The target is a response regulator from an unclassified Sphingomonas.

Its sequence: MHALIIENQFLIATHVEDCLRDLRYKSFDVVETQEASIAAAEEHCPDLITADHKLALGTGVDAIHAICADRNIPFVLITCYPKEVERELPDAKILAKPISSDALSDAVREAVAAVGKTSGSQHADI

The starting nanobody: QVQLVESGGGLVQAGGSLRLSCAASGSAISDLEIGWYRQAPGKQRDFLAVIDQDGDINYADSVKGRFTISRDNAKNTAYLQMNSLKVEDTAVYYCAAAYSVSDKEIYWGQGTQVTVSS

The predicted pose of the binder on its target:
């Protein structure tokens, strides 16, 4: 499985990657900006997105809106600003920084389960 | 090449304080993301705190409110101020540095032992 990690702090991104390897994600894109995340998702569609809200350029919420506009990809938001993110994406799985591996594991399972329920019928062409 | 040397570890009683230092060479510390980690015997290395090039800071929940990361660009040194220490804070503490996500390289110090006695 392939994960897209949208995080401008590389030491945190590496910690997230290590946690996701324990959840059987084997390949990763790590990007720092909203624009780079959109390009990476187009080049290799992820099976999971993890995103910080505050990015070097843009926000994780705006990146998720753009990437998931026509695709149903599970995502977890990892942020120091959970109340602001809740207003932007009220049903999002949100983790406050910093991340324990158990909290991330639970949030990923919940996000994947939520997508499975909404996309249990088929995907559309295009 | 970036090199990091930690100092300031030692033995301290529970409730006490220590300040760890991470002296950087081979790069200006203002060009680096700096983090602190710790590893107790038989455990995985735990993330504690990070300060990036823009001065944005994040802490692990386990140390938030007790530990403070900072840096002094003129001395090319980062710090971890540790207050209200507990026996479970006993570990080897590591400084880490990275330039950017695209470099995909983390530079580690050799570690400094912190022992908290009750």
């Amino acid at each position: 499985m392939h994960a897209l990690i949208i995080e401008n702090q590389f030491l945190i991104a590496t910690h997230v990657e290590d946690c996701l390897r324990d959840l059987r994600y084997k390949s990763f894109d790590v990007v720092e900006t909203q624009e780079a995340s959109i390009a990476a998702a187009e080049e290799h569609c992820p099976d999971l997105i993890t995103a910080d809200h505050k990015l070097a350029l843009g926000t994780g919420v705006d990146a998720i809106h753009a990437i998931c506009a026509d695709r149903n990809i599970p995502f977890v938001l990892i942020t120091c600003y959970p109340k602001e993110v809740e207003r932007e994406l009220p049903d999002a799985k949100i983790l406050a920084k910093p991340i324990s591996s158990d909290a991330l594991s639970d949030a990923v399972r919940e996000a994947v389960a939520a997508v499975g329920k909404t996309s249990g019928s088929q995907h559309a062409d295009i | 090449q970036v090199q990091l040397v930690e100092s300031g570890g030692g033995l301290v009683q529970a409730g006490g304080s220590l300040r760890l230092s991470c002296a950087a060479s081979g790069s200006a510390i203002s060009d680096l993301e700096i983090g602190w980690y710790r590893q107790a015997p038989g455990k995985q290395r735990d993330f504690l705190a990070v300060i990036d090039q823009d001065g944005d800071i994040n802490y692990a929940d386990s140390v938030k409110g007790r530990f403070t990361i900072s840096r002094d660009n003129a001395k090319n040194t980062a710090y971890l101020q540790m207050n209200s220490l507990k026996v479970e804070d006993t570990a080897v503490y590591y400084c880490a540095a990275a330039y950017s996500v695209s470099d995909k390289e983390i530079y580690w110090g050799q570690g400094t032992q912190v022992t908290v006695s009750s």

Every structure here is computed rather than measured, and each effect on binding is a prediction drawn from the modelled interface.

We begin with A96F, at the base of the binder's CDR3, counting residues straight along each chain. Computed binding goes down. The starting nanobody has no reliable placement on the target, and trading a methyl group for an aromatic ring doesn't give it one, so no contacts can explain the drop. The starting design remains our baseline.

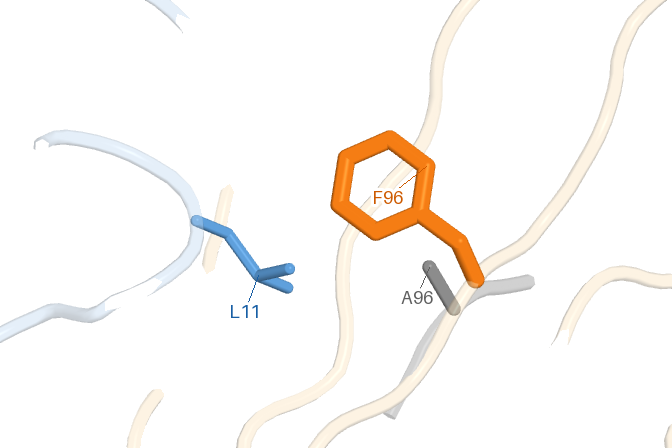
A96F is shown near target L11, with the old side chain in gray, the new one in orange and the target in blue. The close-ups each come from a single predicted structure, whose polar contacts are dashed; a bond that most other predictions lack is treated as absent in the text.

Round two pairs D56I in CDR2 with S100M in CDR3, and the pair is predicted to be harmless, with no real gain. I56 makes a hydrogen bond to the target's Q9, but through its backbone, which any residue has. M100 finds no lasting partner. The added hydrophobic side chains seem to buy nothing, and we keep neither.

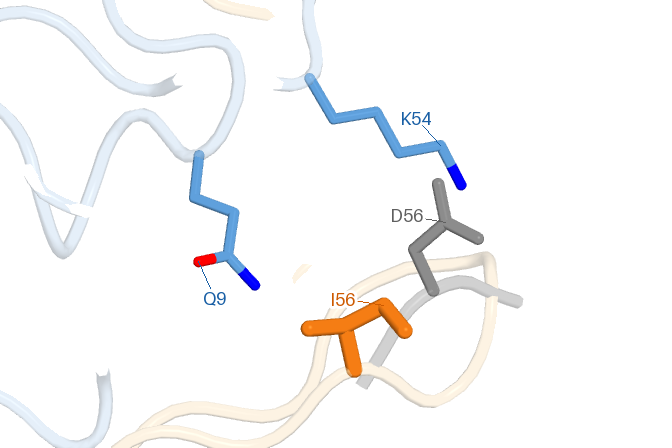
D56I is shown with target residues Q9 and K54.

Next come Y59D in CDR2 and V101Y in CDR3. Computed binding stays about level. One loop loses a tyrosine and the other gains one, but where the nanobody sits is as uncertain as before. The baseline stands.

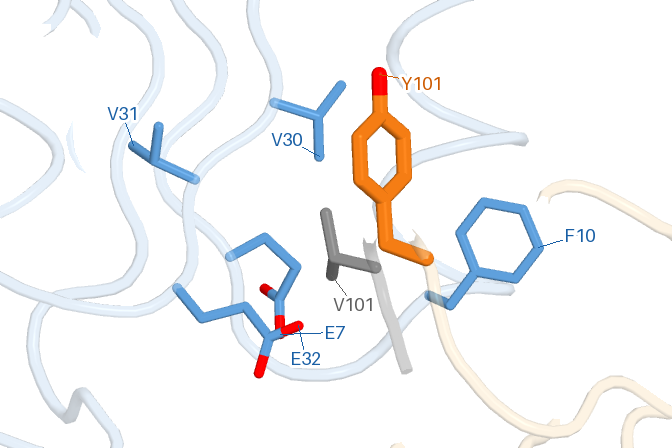
V101Y is shown with target E7, F10, V30, V31 and E32.

Round four combines E33L in CDR1 with D52E and Y59F in CDR2, and the set is predicted to be harmful. It removes one acid, lengthens another and takes the hydroxyl off a tyrosine. With no trustworthy complex to inspect, we can't say which matters, and all three are dropped.

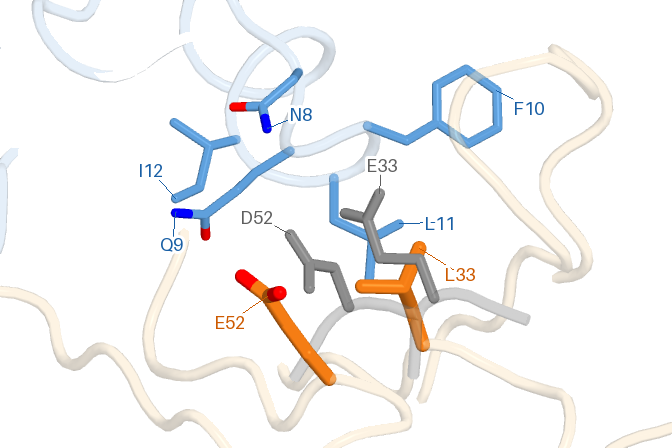
E33L and D52E appear beside the target stretch from N8 to I12.

Now a single change in CDR2, N58D, and computed binding goes down. Aspartate is nearly the same shape as asparagine, so perhaps the negative charge or the loss of a hydrogen bond donor is unwelcome. That is only an inference, since neither version docks convincingly. We keep the asparagine.

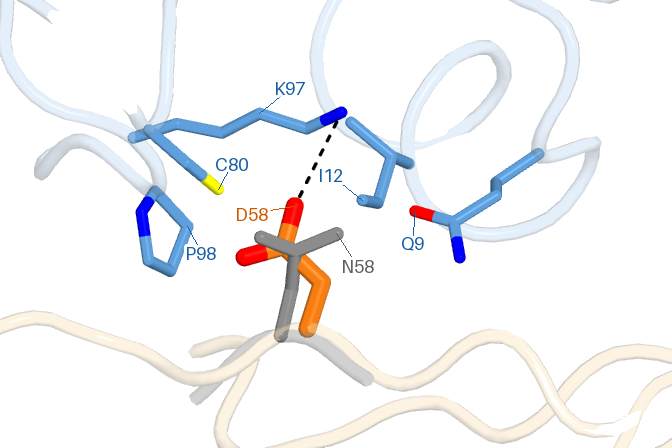
N58D is drawn with target Q9, I12, C80, K97 and P98.

Round six brings Y59W in CDR2, with S100F and K104L in CDR3. The prediction is that they do harm. The loops become greasier and lose a positive charge, yet no definite binding mode emerges. Extra hydrophobic surface is apparently not enough, and the baseline stays.

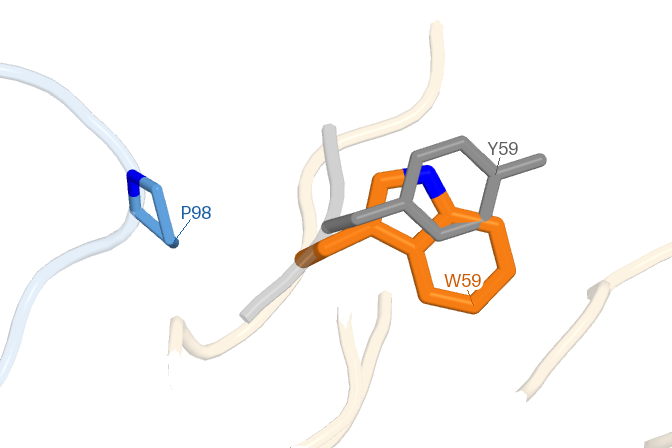
Y59W is shown near the target's P98.

Then we have a change in each loop: G35E in CDR1, D52S in CDR2 and A98Q in CDR3. Computed binding falls. Two very small residues become long and polar, which could be hard to accommodate, but the placement is too doubtful to confirm that. None is carried forward.

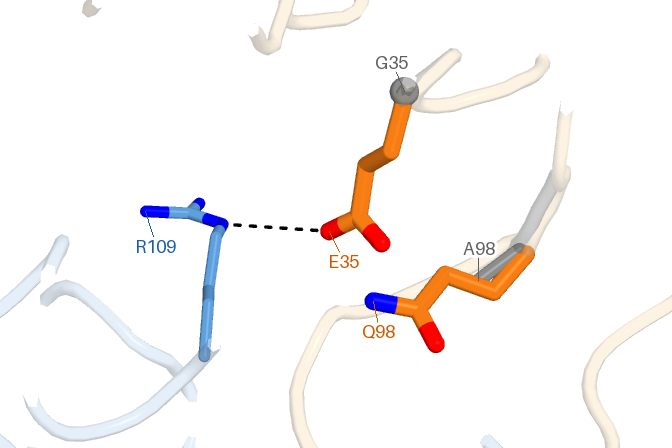
A98Q and G35E are shown with target R109, the old binder laid onto the new pose.

Round eight tries D52Y alone, and it is predicted to be harmful. An aromatic ring replaces a short acid in CDR2, again without dependable contacts to explain the result. Glutamate and serine here came with other changes, so only tyrosine can be blamed individually. D52 stays.

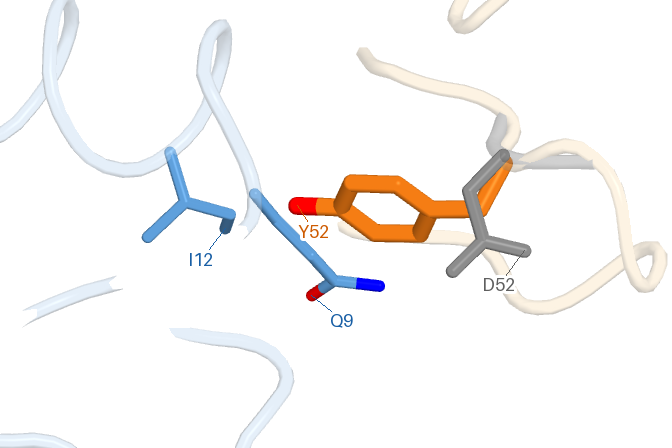
D52Y is shown with target Q9 and I12, the old binder superimposed on the new pose.

With G35A in CDR1 and S102G in CDR3, computed binding goes down. The first adds a methyl group, while the second removes a hydroxyl and frees the backbone. The nanobody still has no settled position, so the cause is open, and we leave both behind.

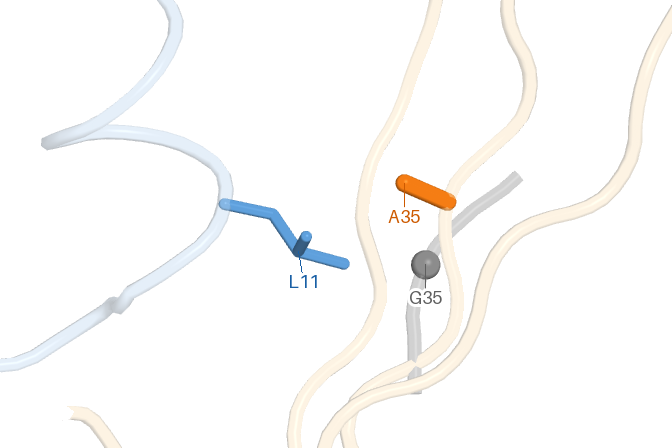
G35A is drawn beside target L11.

Round ten is Y59L, in CDR2, and computed binding goes up. Where the tyrosine version had no clear placement, we now have a complex we can read, with L59 just brushing the target's P98 and I99. Such light contact hardly explains the gain. Aspartate, phenylalanine and tryptophan here brought no improvement, though each came with other changes. Perhaps a smaller, still hydrophobic side chain lets the neighboring surface settle. Y59L becomes the baseline.

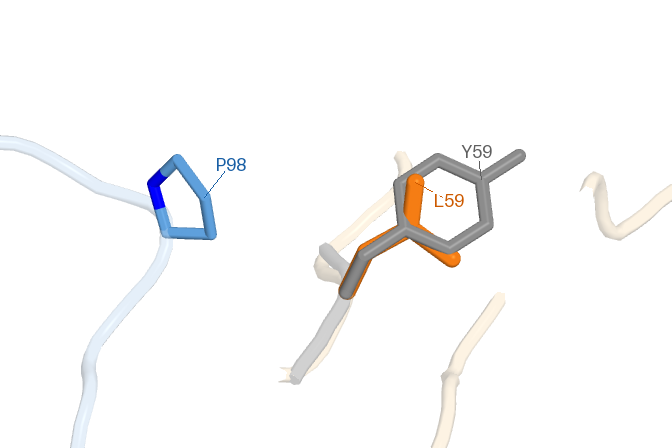
Y59L is shown near target P98, the old binder laid onto the new pose.

On that background come I34L in CDR1 and E105L in CDR3, together predicted to be harmful. In the baseline, I34 grazes the target's L11 and E105 grazes its F10. After the changes, the defined placement is gone. Those faint contacts don't account for the loss, and we can't separate the two leucines. We keep neither.

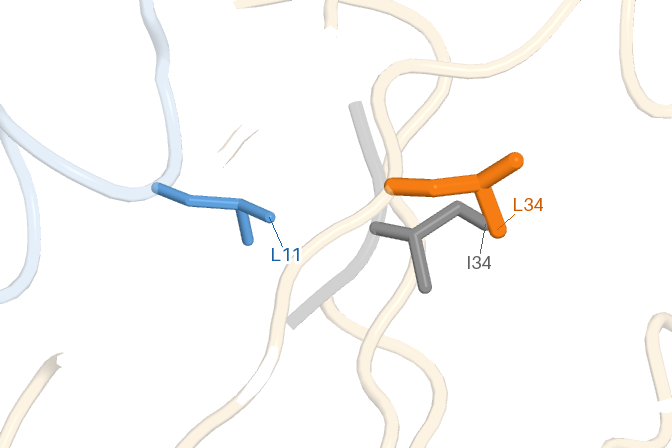
I34L is shown next to target L11.

Round twelve makes three changes in CDR3, A98V, S100V and K104W, and computed binding goes down sharply. Beforehand, A98 rests against the target's F10 and L11, S100 lightly meets its F10 and E32, and K104 just reaches its F10. Afterward, the nanobody can't be placed reliably. All three replacements are bulkier, so crowding around target F10 is plausible. The baseline holds.

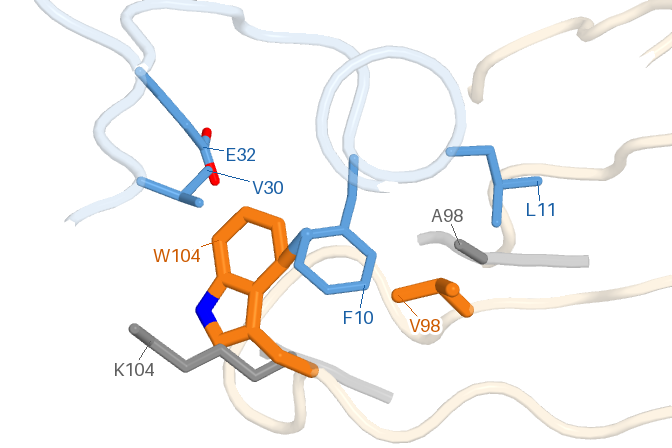
A98V and K104W are drawn with target F10, L11, V30 and E32.

What about K104I by itself? It is predicted to be very harmful. The lysine only skims the target's F10, yet with isoleucine the complex loses its defined arrangement. That slim contact gives little warning. We might infer that this CDR3 position needs lysine's charge, reach or flexibility, which a branched hydrocarbon lacks. K104 stays.

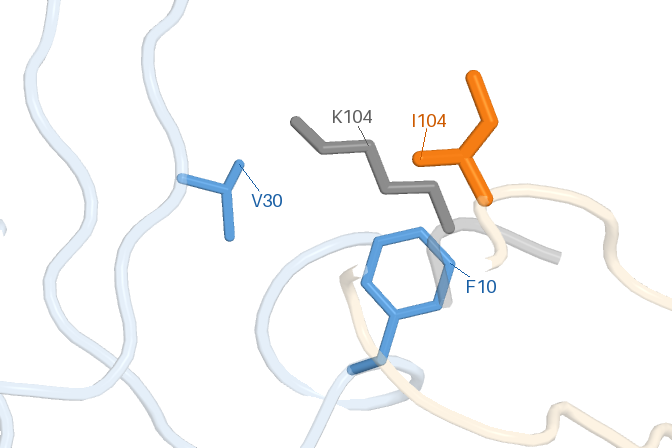
K104I is shown with target F10 and V30.

Round fourteen joins N58I in CDR2 to S100T and I106V in CDR3, and the combination is predicted to be helpful. Position 58 lies against the target's I12 and P98 both before and after, but isoleucine offers those nonpolar residues hydrocarbon in place of an amide. T100 keeps the serine's marginal contact with target F10 and E32. The shorter V106 still leans on target F10 and L11 while letting go of T14.

Elsewhere, the binder's framework joins in. Y37 gains a hydrogen bond to the backbone of target L11, and Q44 settles against target D18 and bonds to its backbone. Meanwhile, binder D52 loses its hydrogen bond to target Q9, and binder A98 draws away from target L11. The hydrophobic match at 58 is an appealing explanation, but the credit belongs to the set. All three enter the baseline.

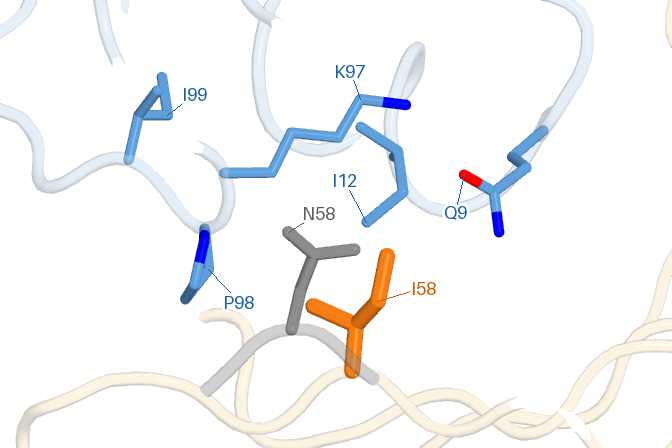
N58I is shown among target Q9, I12, K97, P98 and I99.

Next are I34M in CDR1 and D103P in CDR3. Computed binding goes up. M34, like the isoleucine, only brushes the target's L11, and P103 grazes its F10 where the aspartate had no consistent partner. The larger shifts are elsewhere. Binder F47 now presses against target P98, binder A98 moves from target F10 to L11, and binder K104 lies against F10. The binder's V101 gives up target N8 and F10. Proline restricts the backbone and may reshape CDR3, though we can't separate its effect from methionine's. Both are carried forward.

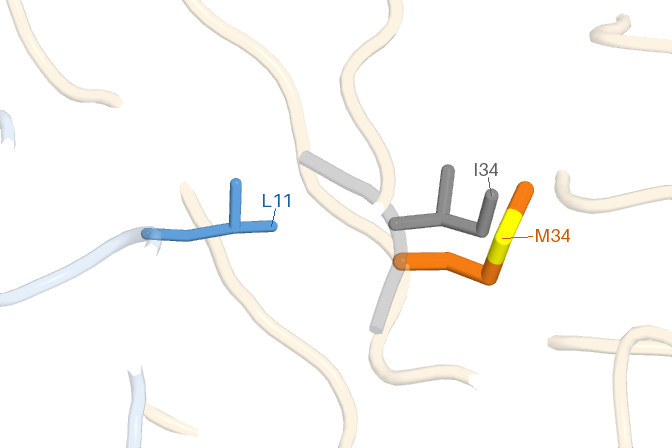
I34M is drawn beside target L11.

Round sixteen, A96L at the base of CDR3, is predicted to be harmful. Alanine and leucine both sit against the target's L11. With leucine, binder Y37 gains contact with target H15, but binder K104 loses its packing against target T14. Phenylalanine here also lowered computed binding, which suggests that a larger side chain disturbs the surrounding fit. We keep the alanine.

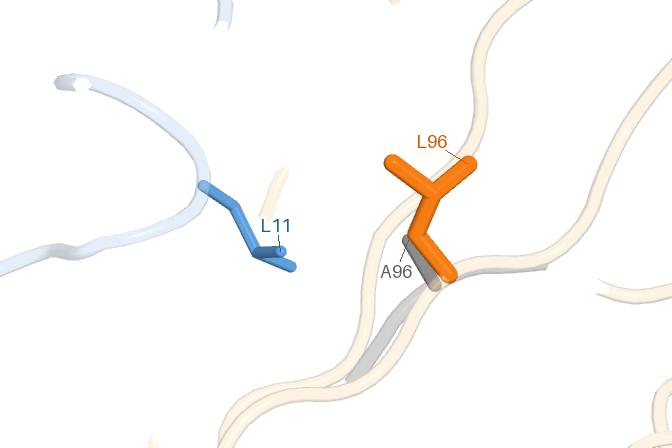
A96L is shown with target L11.

Now take I58Q in CDR2 with T100S and K104G in CDR3. Computed binding drops a long way. Q58 stays against the target's I12, K97 and P98 and adds a hydrogen bond to its Q9, but loses C80. Position 100 remains peripheral, near target N8 and E32 and no longer reaching F10.

Consider what the baseline's K104 does. It lies along target F10, A13, T14 and V30, hydrogen bonds to T14 and forms a salt bridge with E17. Glycine retains only a trace of contact with F10, and binder S102 also loses a hydrogen bond to target E32. Removing the lysine is the likeliest cause, although this round doesn't isolate it. The baseline is unchanged.

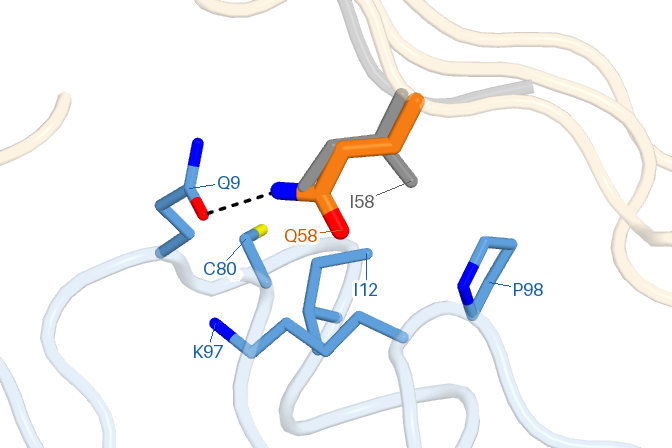
I58Q is drawn with target Q9, I12, C80, K97 and P98.

Round eighteen puts T100K, S102Y and K104W into CDR3, and the prediction is that they are very harmful. K100, like the threonine, merely skirts target N8, F10 and E32. S102 had held target E32 through both backbone and side-chain hydrogen bonds, and tyrosine trades those for a glancing contact with target V30. W104 still covers target F10 and T14, but loses A13, V30, the hydrogen bond and the salt bridge. Binder Y37 also loses its bond to the backbone of target H15. Aromatic bulk seems a poor substitute for these polar links, and none of the changes is kept.

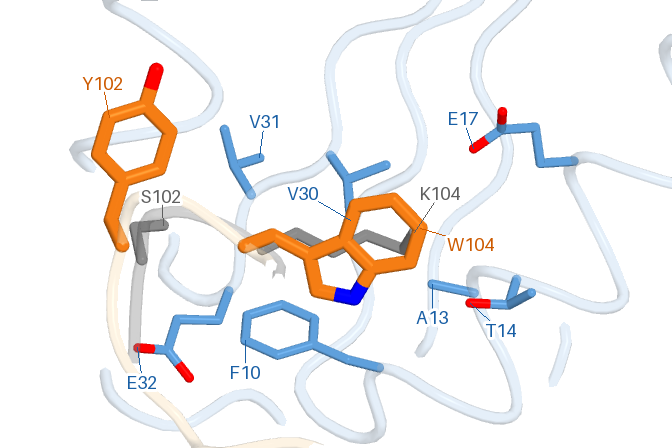
K104W and S102Y are shown with target F10, A13, T14, E17, V30, V31 and E32.

The best design overall is therefore the one from round fifteen, carrying I34M, N58I, Y59L, S100T, D103P and I106V. Its computed binding is far above the start's, and its interface is predicted with moderate confidence.

Its sequence: QVQLVESGGGLVQAGGSLRLSCAASGSAISDLEMGWYRQAPGKQRDFLAVIDQDGDIILADSVKGRFTISRDNAKNTAYLQMNSLKVEDTAVYYCAAAYTVSPKEVYWGQGTQVTVSS

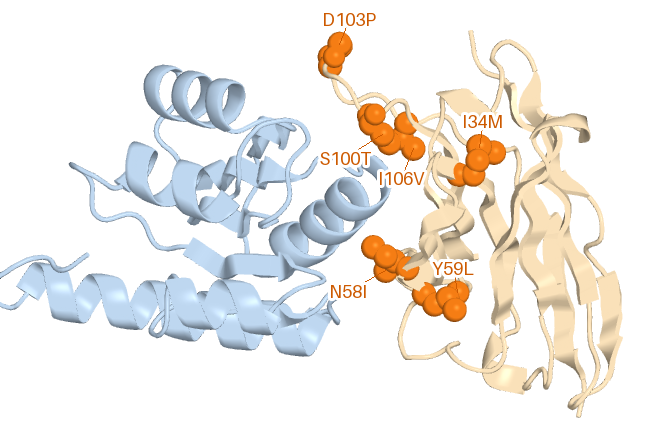
The whole final complex shows the target in pale blue and the binder in pale orange, with side chains that differ from the start as orange spheres.

So what does this target want? The predictions favor a close nonpolar fit around its helical F10, L11 and I12 and the nearby loop residue P98. The binder's A96, A98, V106 and V50 gather around target L11, while its F47 and I58 each span target I12 and P98. Small residues appear to suit 96 and, less certainly, 98. Aliphatic ones are favored at 58 and 59, with leucine at 59 the only change shown to help computed binding on its own. M34 and P103 are favored as a pair, despite little direct contact.

Around that patch, the predictions favor polar partners. Binder E33 bonds to the target backbone at F10 and L11, and a small hydroxyl residue, binder S102, holds target E32. The framework contributes too: Y37 and Q44 bond to the backbone of the target helix, R45 pairs with target D18, and W108 rests on target T14. Above all, the predictions favor lysine at binder position 104, with its hydrocarbon stem along the helix and its charge at target E17. Every design that replaces it has lower computed binding, whether with leucine, isoleucine, tryptophan or glycine, although only isoleucine is tested alone.

The things to avoid in the binder, on these predictions, are losing that lysine, adding bulk at 96, placing aspartate at 58 or tyrosine at 52, and filling CDR3 with large hydrophobic side chains at the expense of its hydrogen bonds and salt bridge.